Researcher: The target is a GGDEF domain-containing protein from Oscillospiraceae, and the binder is an antibody Fv.

Target sequence: MKSWLHEKAQNAAPDDTAMVLRTDMGGLKAINDTFGHAEGDYGIRTVSNVVQSITSNDEICVRTGGDEFCLIGIGKYADDEPQRRTERFLKTLEAVGRSPDKPYEITASIGWASAPYSENVVSELLKTADERMYENKLMRKKNRI

Starting design: VH: QVQLQESGPGLVKPSETLSLTCTVSGFSVSKHFLHWVRQAPGKGLEWLGVIFPNRDTDYNTPFTSRLTISVDTSKNQFSLKLSSVTAADTAVYYCARPRGTVFDHWGQGTLVTVSS VL: EIVLTQSPDFQSVTPKEKVTITCRASQSLFNYLHWYQQKPDQSPKLLIKHASTLESGIPSRFSGSGSGTDFTLTINSLEAEDAATYYCQQVYDLPATFGQGTKLEIK

Predicted complex (target, then binder):
């Protein structure tokens, strides 16, 4: 990640946008406790594959924790690109995460942030996206109850 | 510049309804979680409840029958109503905005005294 | 609900001393535990977010550590202006909760 950011900073145009999406897998502990760690690992790989499927060649996908992932991009993005990526992520995850062969659903929480590119903006966007991801988690917990 | 400011009567009679408004600037009430917290004189902070961006609410258990939190998007305000107050409801009332799980902006607080 | 228990409730301290305040959570919070300072007649002020990240504008003598259920706020050379009540807080899960507070006074 740091070397990728350094290289992108050297090539960034003045009107580039930085974009960050962050995700974490929902219900991992419950899947592990009920169905075992092999099923939990399957869930993590499923979320990872979905994040990778929405990541372009000019972007980076990073695993930031056991069940957390982020997508980082610097380039020309339409104002609604982060929202469209989020919609693609959720739709794709719903499709692959609801397998008739599994007794559980694979879900995730997601948050994003974007801003005009500047030095150090990605570190701030990572924090903002994390905050929004945890707000999404609270919303999802409330709605499940 | 994010700012929150509580307003409302400083004195409320027992059994009546305490009504407060938080006026905000620098952000839209329609897009944020919005919290109320209070502090009785000489006591600690007590969380009252939250209103979600989708307008759902969650209230602390002792207050579920008496508390209403609402939003007025046209005025960029959110409100607290606490019914059937007693002297135990005397406190400084704060509105707060979270960022993620952190309360990074607080109003100045307003003292409400419940007395005859 | 997640209970936060602070220790000590009160401490009388001498300037330049190192002060340690603890917060114990009844459930794991990972690092989603935050610290606030409240001076008399003021609203709470954010000091430390996510257990260990210093908020912008807060003096470097303040630091936080811990994860899971055990968290510590440290003041590494107390100044007179640090006399205040300190709270830990979580909203990792609702309801949001605060510790009972730790009051620091200057000797």
């Amino acid at each position: 990640m740091k070397s990728w950011l350094h290289e992108k900073a050297q090539n960034a145009a003045p009107d580039d946008t930085a974009m960050v999406l962050r995700t974490d897998m929902g219900g991992l502990k419950a899947i592990n406790d009920t169905f075992g760690h092999a099923e939990g690992d399957y869930g993590i790989r499923t979320v990872s594959n979905v994040v990778q499927s929405i990541t372009s060649n000019d972007e980076i996908c990073v695993r930031t924790g056991g069940d957390e992932f982020c997508l980082i991009g610097i380039g020309k993005y339409a104002d609604d690109e982060p929202q469209r990526r989020t919609e693609r992520f959720l739709k794709t995850l719903e499709a692959v995460g609801r397998s008739p062969d599994k007794p559980y659903e694979i879900t995730a929480s997601i948050g994003w942030a974007s801003a005009p590119y500047s030095e150090n903006v990605v570190s701030e966007l990572l924090k903002t996206a994390d905050e929004r991801m945890y707000e999404n988690k609270l919303m999802r917990k409330k709605n499940r109850i | 510049q994010v700012q929150l400011q509580e307003s409302g009567p400083g004195l409320v009679k027992p059994s009546e309804t305490l009504s407060l408004t938080c006026t905000v600037s620098g952000f839209s009430v329609s897009k944020h979680f919005l919290h109320w917290v209070r502090q009785a004189p000489g006591k600690g902070l007590e969380w009252l409840g939250v209103i979600f961006p989708n307008r759902d609410t969650d209230y602390n258990t002792p207050f579920t029958s008496r508390l209403t939190i609402s939003v007025d998007t046209s005025k960029n305000q959110f409100s607290l109503k606490l019914s059937s107050v007693t002297a135990a409801d005397t406190a400084v009332y704060y509105c707060a905005r979270p960022r993620g799980t952190v309360f990074d902006h607080w109003g100045q607080g307003t003292l409400v005294t419940v007395s005859s | 609900e997640i209970v936060l228990t602070q220790s000590p409730d009160f401490q009388s301290v001498t300037p330049k001393e190192k002060v340690t305040i603890t917060c114990r959570a009844s459930q794991s919070l990972f690092n989603y535990l935050h610290w606030y300072q409240q001076k008399p007649d003021q609203s709470p002020k954010l000091l430390i977010k996510h257990a260990s990240t210093l908020e912008s504008g807060i003096p470097s003598r303040f630091s936080g550590s811990g994860s899971g259920t055990d968290f510590t706020l440290t003041i590494n050379s107390l100044e007179a202006e640090d006399a205040a009540t300190y709270y830990c807080q979580q909203v990792y899960d609702l309801p949001a909760t605060f510790g009972q507070g730790t009051k620091l006074e200057i000797k």

How does this design sit on the target?

Modeller: Its heavy chain (HC) and light chain (LC), each numbered sequentially, meet a mostly helical surface. HC Phe33 rests against target Glu135 and Met139, HC Phe52 against target Met139 and Lys142, and HC Asn54 against the same methionine. Backbone hydrogen bonds link HC Thr57 to target Lys142 and HC Gly100 to target Glu135, while HC Arg99 forms a salt bridge with target Glu131. HC Thr101 and LC Tyr32 lie against target Tyr134, and LC Tyr32 also hydrogen-bonds to target Asp130.

All structures here are predicted, and the binding outcomes are computed from them rather than measured.

Researcher: What does HC G100R do?

Modeller: Predicted binding is reduced. Glycine makes a backbone hydrogen bond to target Glu135, but the arginine variant cannot be placed reliably, so its contacts are unknown. The loop may need glycine's small size or flexibility. The starting design remains the reference, the best so far, on which the next variant is built.

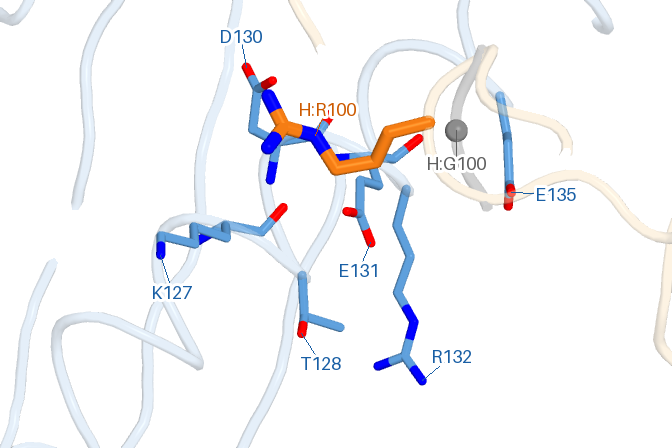
HC G100R is overlaid on the earlier pose near target Glu131 and Glu135, with the old residue gray, the new side chain orange and target residues blue. Only one of the repeated predictions is pictured each time, with dashes for its possible hydrogen bonds; the description keeps to bonds found in a majority of the models.

Researcher: How about LC F30K?

Modeller: Predicted binding is greatly improved. Phenylalanine has no lasting contact with the target, whereas lysine forms salt bridges with target Asp67 and Glu68. LC Tyr32 also gains packing against target Asp130. A long, positive side chain appears to suit this acidic patch, adding an anchor away from the helix. This variant becomes the reference.

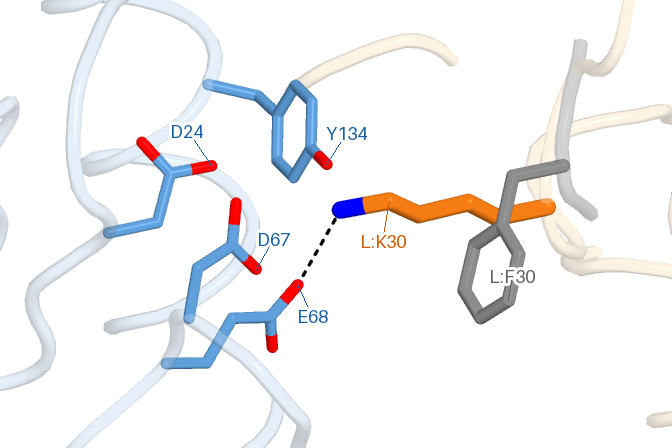
LC F30K is shown with target Asp24, Asp67, Glu68 and Tyr134.

Researcher: What happens with LC Y92E?

Modeller: It leaves predicted binding essentially unchanged. Both side chains lie against target Tyr134, and glutamate adds a salt bridge to target Lys137. The cost of stripping water from the charges may offset their attraction. The reference keeps tyrosine.

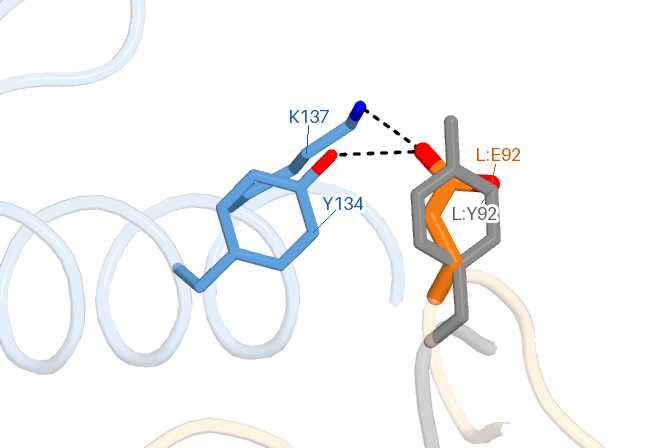
LC Y92E is shown beside target Tyr134 and Lys137.

Researcher: And LC Y32K?

Modeller: Here predicted binding is improved. Tyrosine's hydrogen bond and packing with target Asp130 give way to a salt bridge, while contact with target Tyr134 survives. Lysine can plausibly serve both neighbours, offering its charged tip to the acid and its hydrocarbon stem to the ring. LC Lys30 now comes near the similarly charged target Lys137, apparently a tolerable cost. LC Y32K joins LC F30K in the reference.

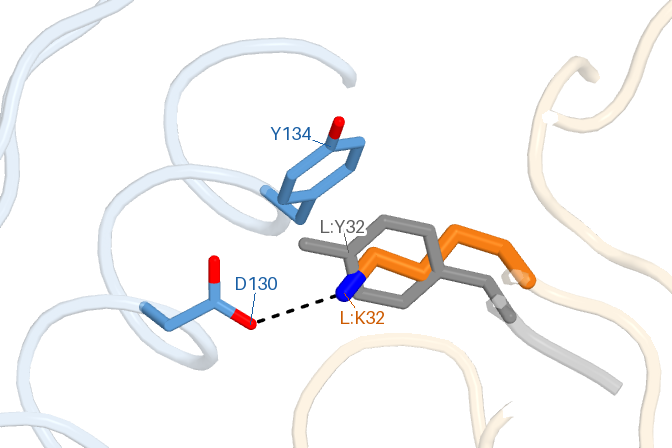
LC Y32K appears with target Asp130 and Tyr134.

Researcher: How does HC F52E fare?

Modeller: Predicted binding is sharply reduced. Phenylalanine rests on target Met139, and so does glutamate, so the difference probably lies in the quality of that contact. An aromatic ring offers methionine a broad nonpolar face, whereas a carboxylate loses hydration there without gaining a partner charge. Phenylalanine stays.

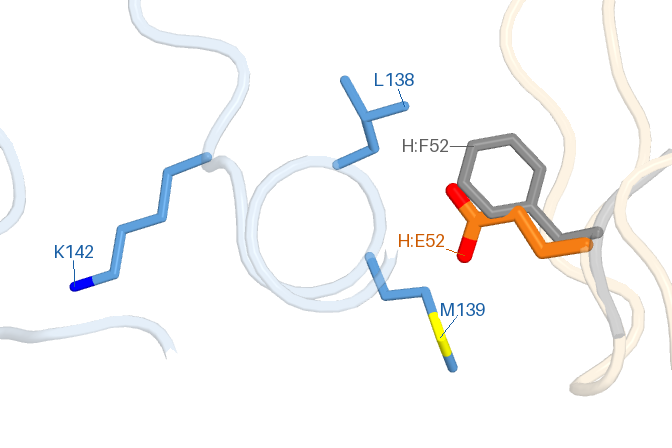
HC F52E is shown with target Leu138, Met139 and Lys142.

Researcher: What comes of HC P98T?

Modeller: The substitution gives improved predicted binding. Proline makes no consistent target contact and threonine only grazes target Glu135, so direct contact explains little. Elsewhere, LC Val91 now packs against target Leu138. Removing proline's backbone constraint may let the loop and its neighbours settle differently. HC P98T is carried forward in the reference alongside both lysines.

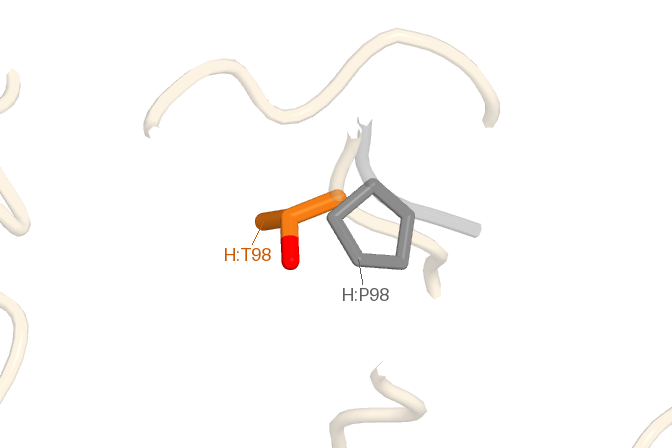
HC P98T is shown with no target residue near enough to draw.

Researcher: What about LC D93E?

Modeller: Predicted binding is about the same. Aspartate just brushes target Leu138, while the longer glutamate reaches target Lys141 to form a salt bridge. Target Lys142 also gains a backbone hydrogen bond with HC Thr57 and packing with HC Asp58. These additions bring no clear advantage, for reasons the contacts do not reveal, and the reference stands.

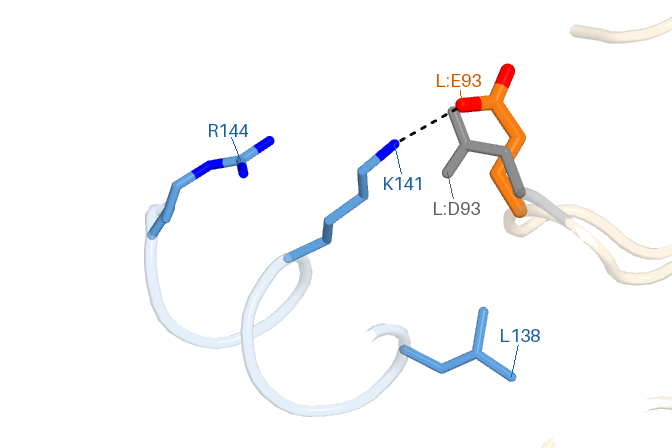
LC D93E appears with target Leu138, Lys141 and Arg144.

Researcher: And HC T57V?

Modeller: This variant's predicted binding is effectively unchanged. In the current reference, threonine no longer holds a steady target contact. Valine makes the backbone hydrogen bond to target Lys142, but LC Val91 loses its packing against target Leu138. The substitution is not kept.

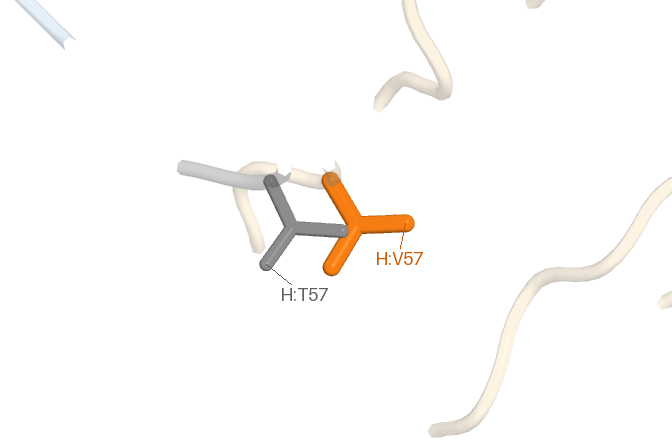
HC T57V is shown without target residues, as none is close enough.

Researcher: What does HC T57W give?

Modeller: There is no appreciable change in predicted binding. Unlike the reference threonine, tryptophan makes the backbone bond to target Lys142, and HC Asp58 packs against that lysine too. Such a bond needs no particular side chain, and the similar outcomes for valine and tryptophan suggest that size matters little here. Threonine remains.

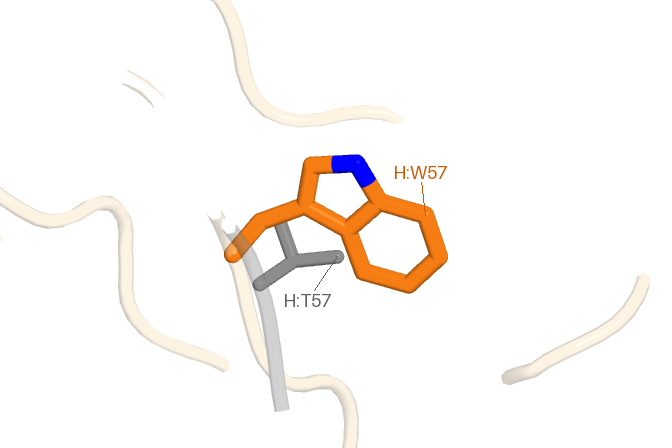
HC T57W is shown with no target residue within drawing range.

Researcher: How about HC F33R?

Modeller: Predicted binding is greatly reduced. In the reference, the ring lies against target Glu135, Leu138 and Met139. The arginine variant has no dependable modelled pose, so I can only infer that a flexible, charged side chain fits this largely nonpolar spot poorly, despite the nearby glutamate. The reference retains phenylalanine.

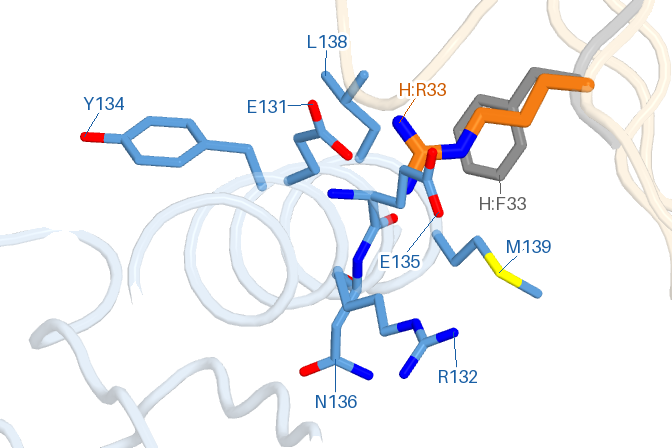
HC F33R is overlaid on the earlier pose near target Glu135, Leu138 and Met139.

Researcher: What happens with LC D93N?

Modeller: Predicted binding stays roughly level. Aspartate's glancing contact with target Leu138 is replaced by a hydrogen bond from asparagine to target Lys141. Neither this neutral partner nor the earlier glutamate gains a clear advantage by reaching that lysine, perhaps because water serves it about as well. Aspartate stays.

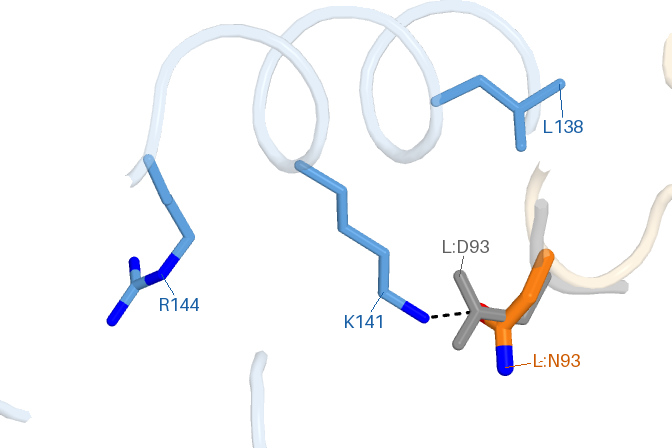
LC D93N is shown near target Leu138, Lys141 and Arg144.

Researcher: And HC D58A?

Modeller: It leaves predicted binding practically unchanged. Neither aspartate nor alanine engages the target consistently, which fits a side chain that contributes little to the interface. The reference is kept.

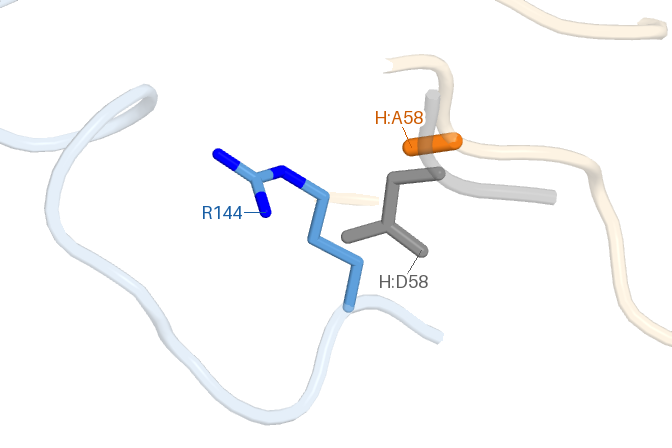
HC D58A appears with target Arg144.

Researcher: How does HC N54H fare?

Modeller: Predicted binding is much the same with either residue. Histidine sits against target Met139 just as asparagine does, suggesting that either polar side chain can supply this contact. Asparagine remains in the reference.

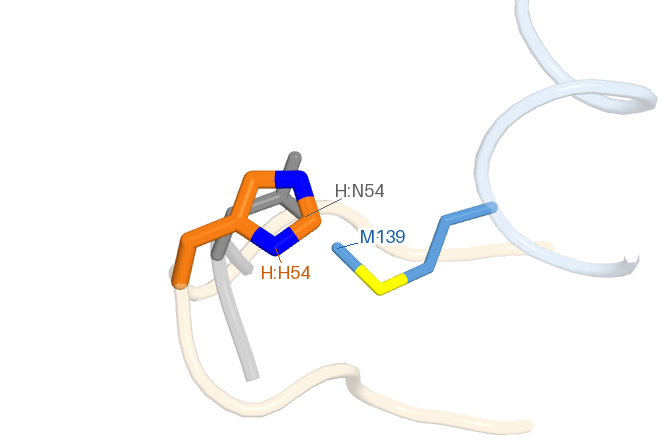
HC N54H is shown beside target Met139.

Researcher: What does LC K30Y do?

Modeller: With tyrosine, predicted binding is reduced. In the current reference, lysine forms salt bridges with target Asp24 as well as Asp67 and Glu68. Tyrosine gives these up and only skims target Tyr134. Its neutral hydroxyl is probably a poor substitute for a positive charge among clustered acids, and lysine stays.

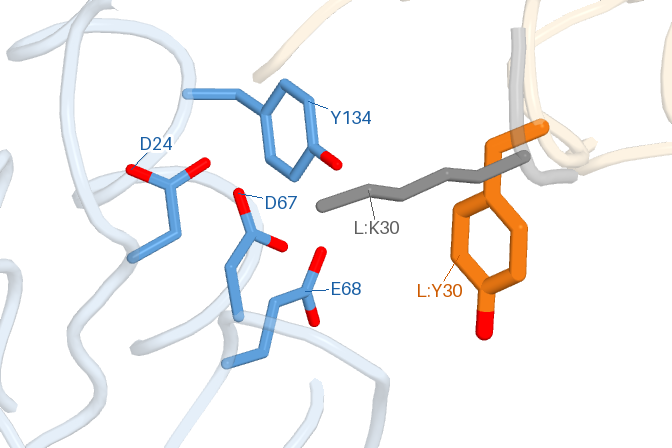
LC K30Y is shown with target Asp24, Asp67, Glu68 and Tyr134.

Researcher: And LC K30L?

Modeller: Predicted binding is reduced here too. The salt bridges disappear and leucine finds no stable target contact, while new packing between HC Asp58 and target Lys142 does not compensate. Phenylalanine, tyrosine and leucine all trail lysine at this position, which points to charge as the useful property. The reference holds.

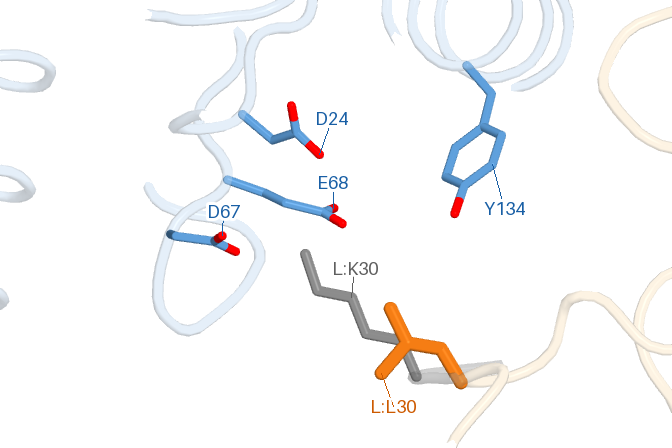
LC K30L appears with target Asp24, Asp67, Glu68 and Tyr134.

Researcher: What comes of LC Q27W?

Modeller: Predicted binding is essentially unchanged. Glutamine has no persistent target contact, while tryptophan leans against target Lys29. That contact lies outside the main site and may bury too little surface to matter. The substitution is not carried forward.

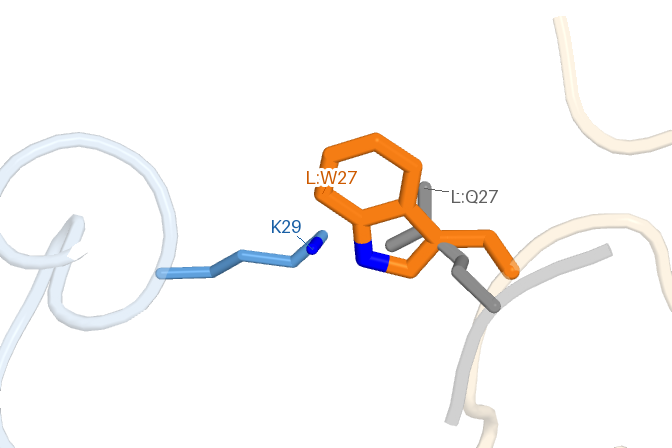
LC Q27W is shown beside target Lys29.

Researcher: What about HC R99E?

Modeller: The result is reduced predicted binding. Arginine packs against target Glu131 and forms a salt bridge with it, whereas glutamate puts a negative charge close to target Glu131 and Glu135. LC Lys30 also loses its bridge to target Asp24. Exchanging attraction for repulsion is the likely cause, and the reference keeps arginine.

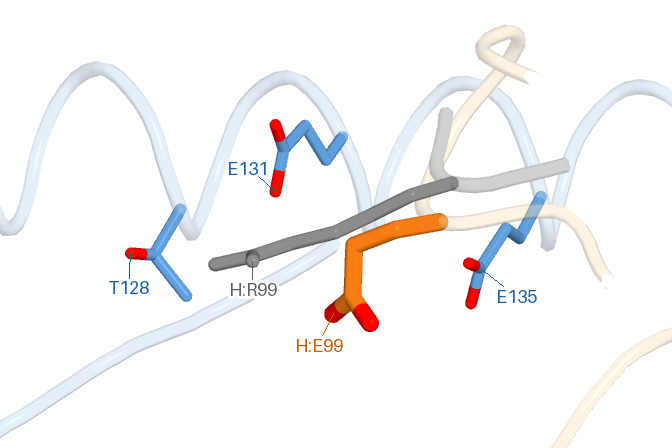
HC R99E is shown with target Thr128, Glu131 and Glu135.

Researcher: Which design ranks best overall?

Modeller: It is the variant with LC F30K + LC Y32K + HC P98T. Its predicted binding is greatly improved over the start, and its interface is modelled with confidence.

Final design: VH: QVQLQESGPGLVKPSETLSLTCTVSGFSVSKHFLHWVRQAPGKGLEWLGVIFPNRDTDYNTPFTSRLTISVDTSKNQFSLKLSSVTAADTAVYYCARTRGTVFDHWGQGTLVTVSS VL: EIVLTQSPDFQSVTPKEKVTITCRASQSLKNKLHWYQQKPDQSPKLLIKHASTLESGIPSRFSGSGSGTDFTLTINSLEAEDAATYYCQQVYDLPATFGQGTKLEIK

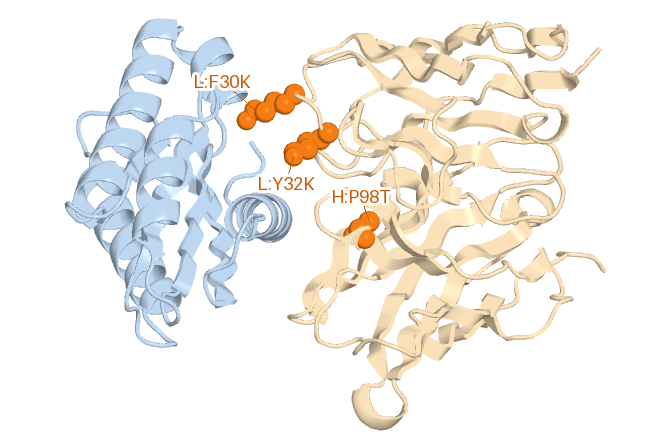
The whole final complex is shown with the target pale blue, the binder pale orange and the side chains that differ from the start as orange spheres.

Researcher: What does this target want from a binder?

Modeller: The predictions favor positive side chains facing its acids: LC Lys30 at target Asp24, Asp67 and Glu68, LC Lys32 at target Asp130, and HC Arg99 at target Glu131. They also favor aromatic cover for the nonpolar part of the helix, with HC Phe33 over target Leu138 and Met139 and HC Phe52 against that methionine. In the third HC binding loop, they prefer threonine to proline at 98 and glycine to arginine at 100. HC Thr101 and LC Tyr92 add packing at target Tyr134, as LC Val91 does at target Leu138.

The substitutions tried at HC 54, 57 and 58 and LC 27, 92 and 93 make little predicted difference, even when they add a salt bridge or hydrogen bond. What the predictions disfavor is a charged replacement for HC Phe33 or Phe52, an acid at HC 99, a bulky arginine at HC 100, or an uncharged aromatic or aliphatic side chain at LC 30.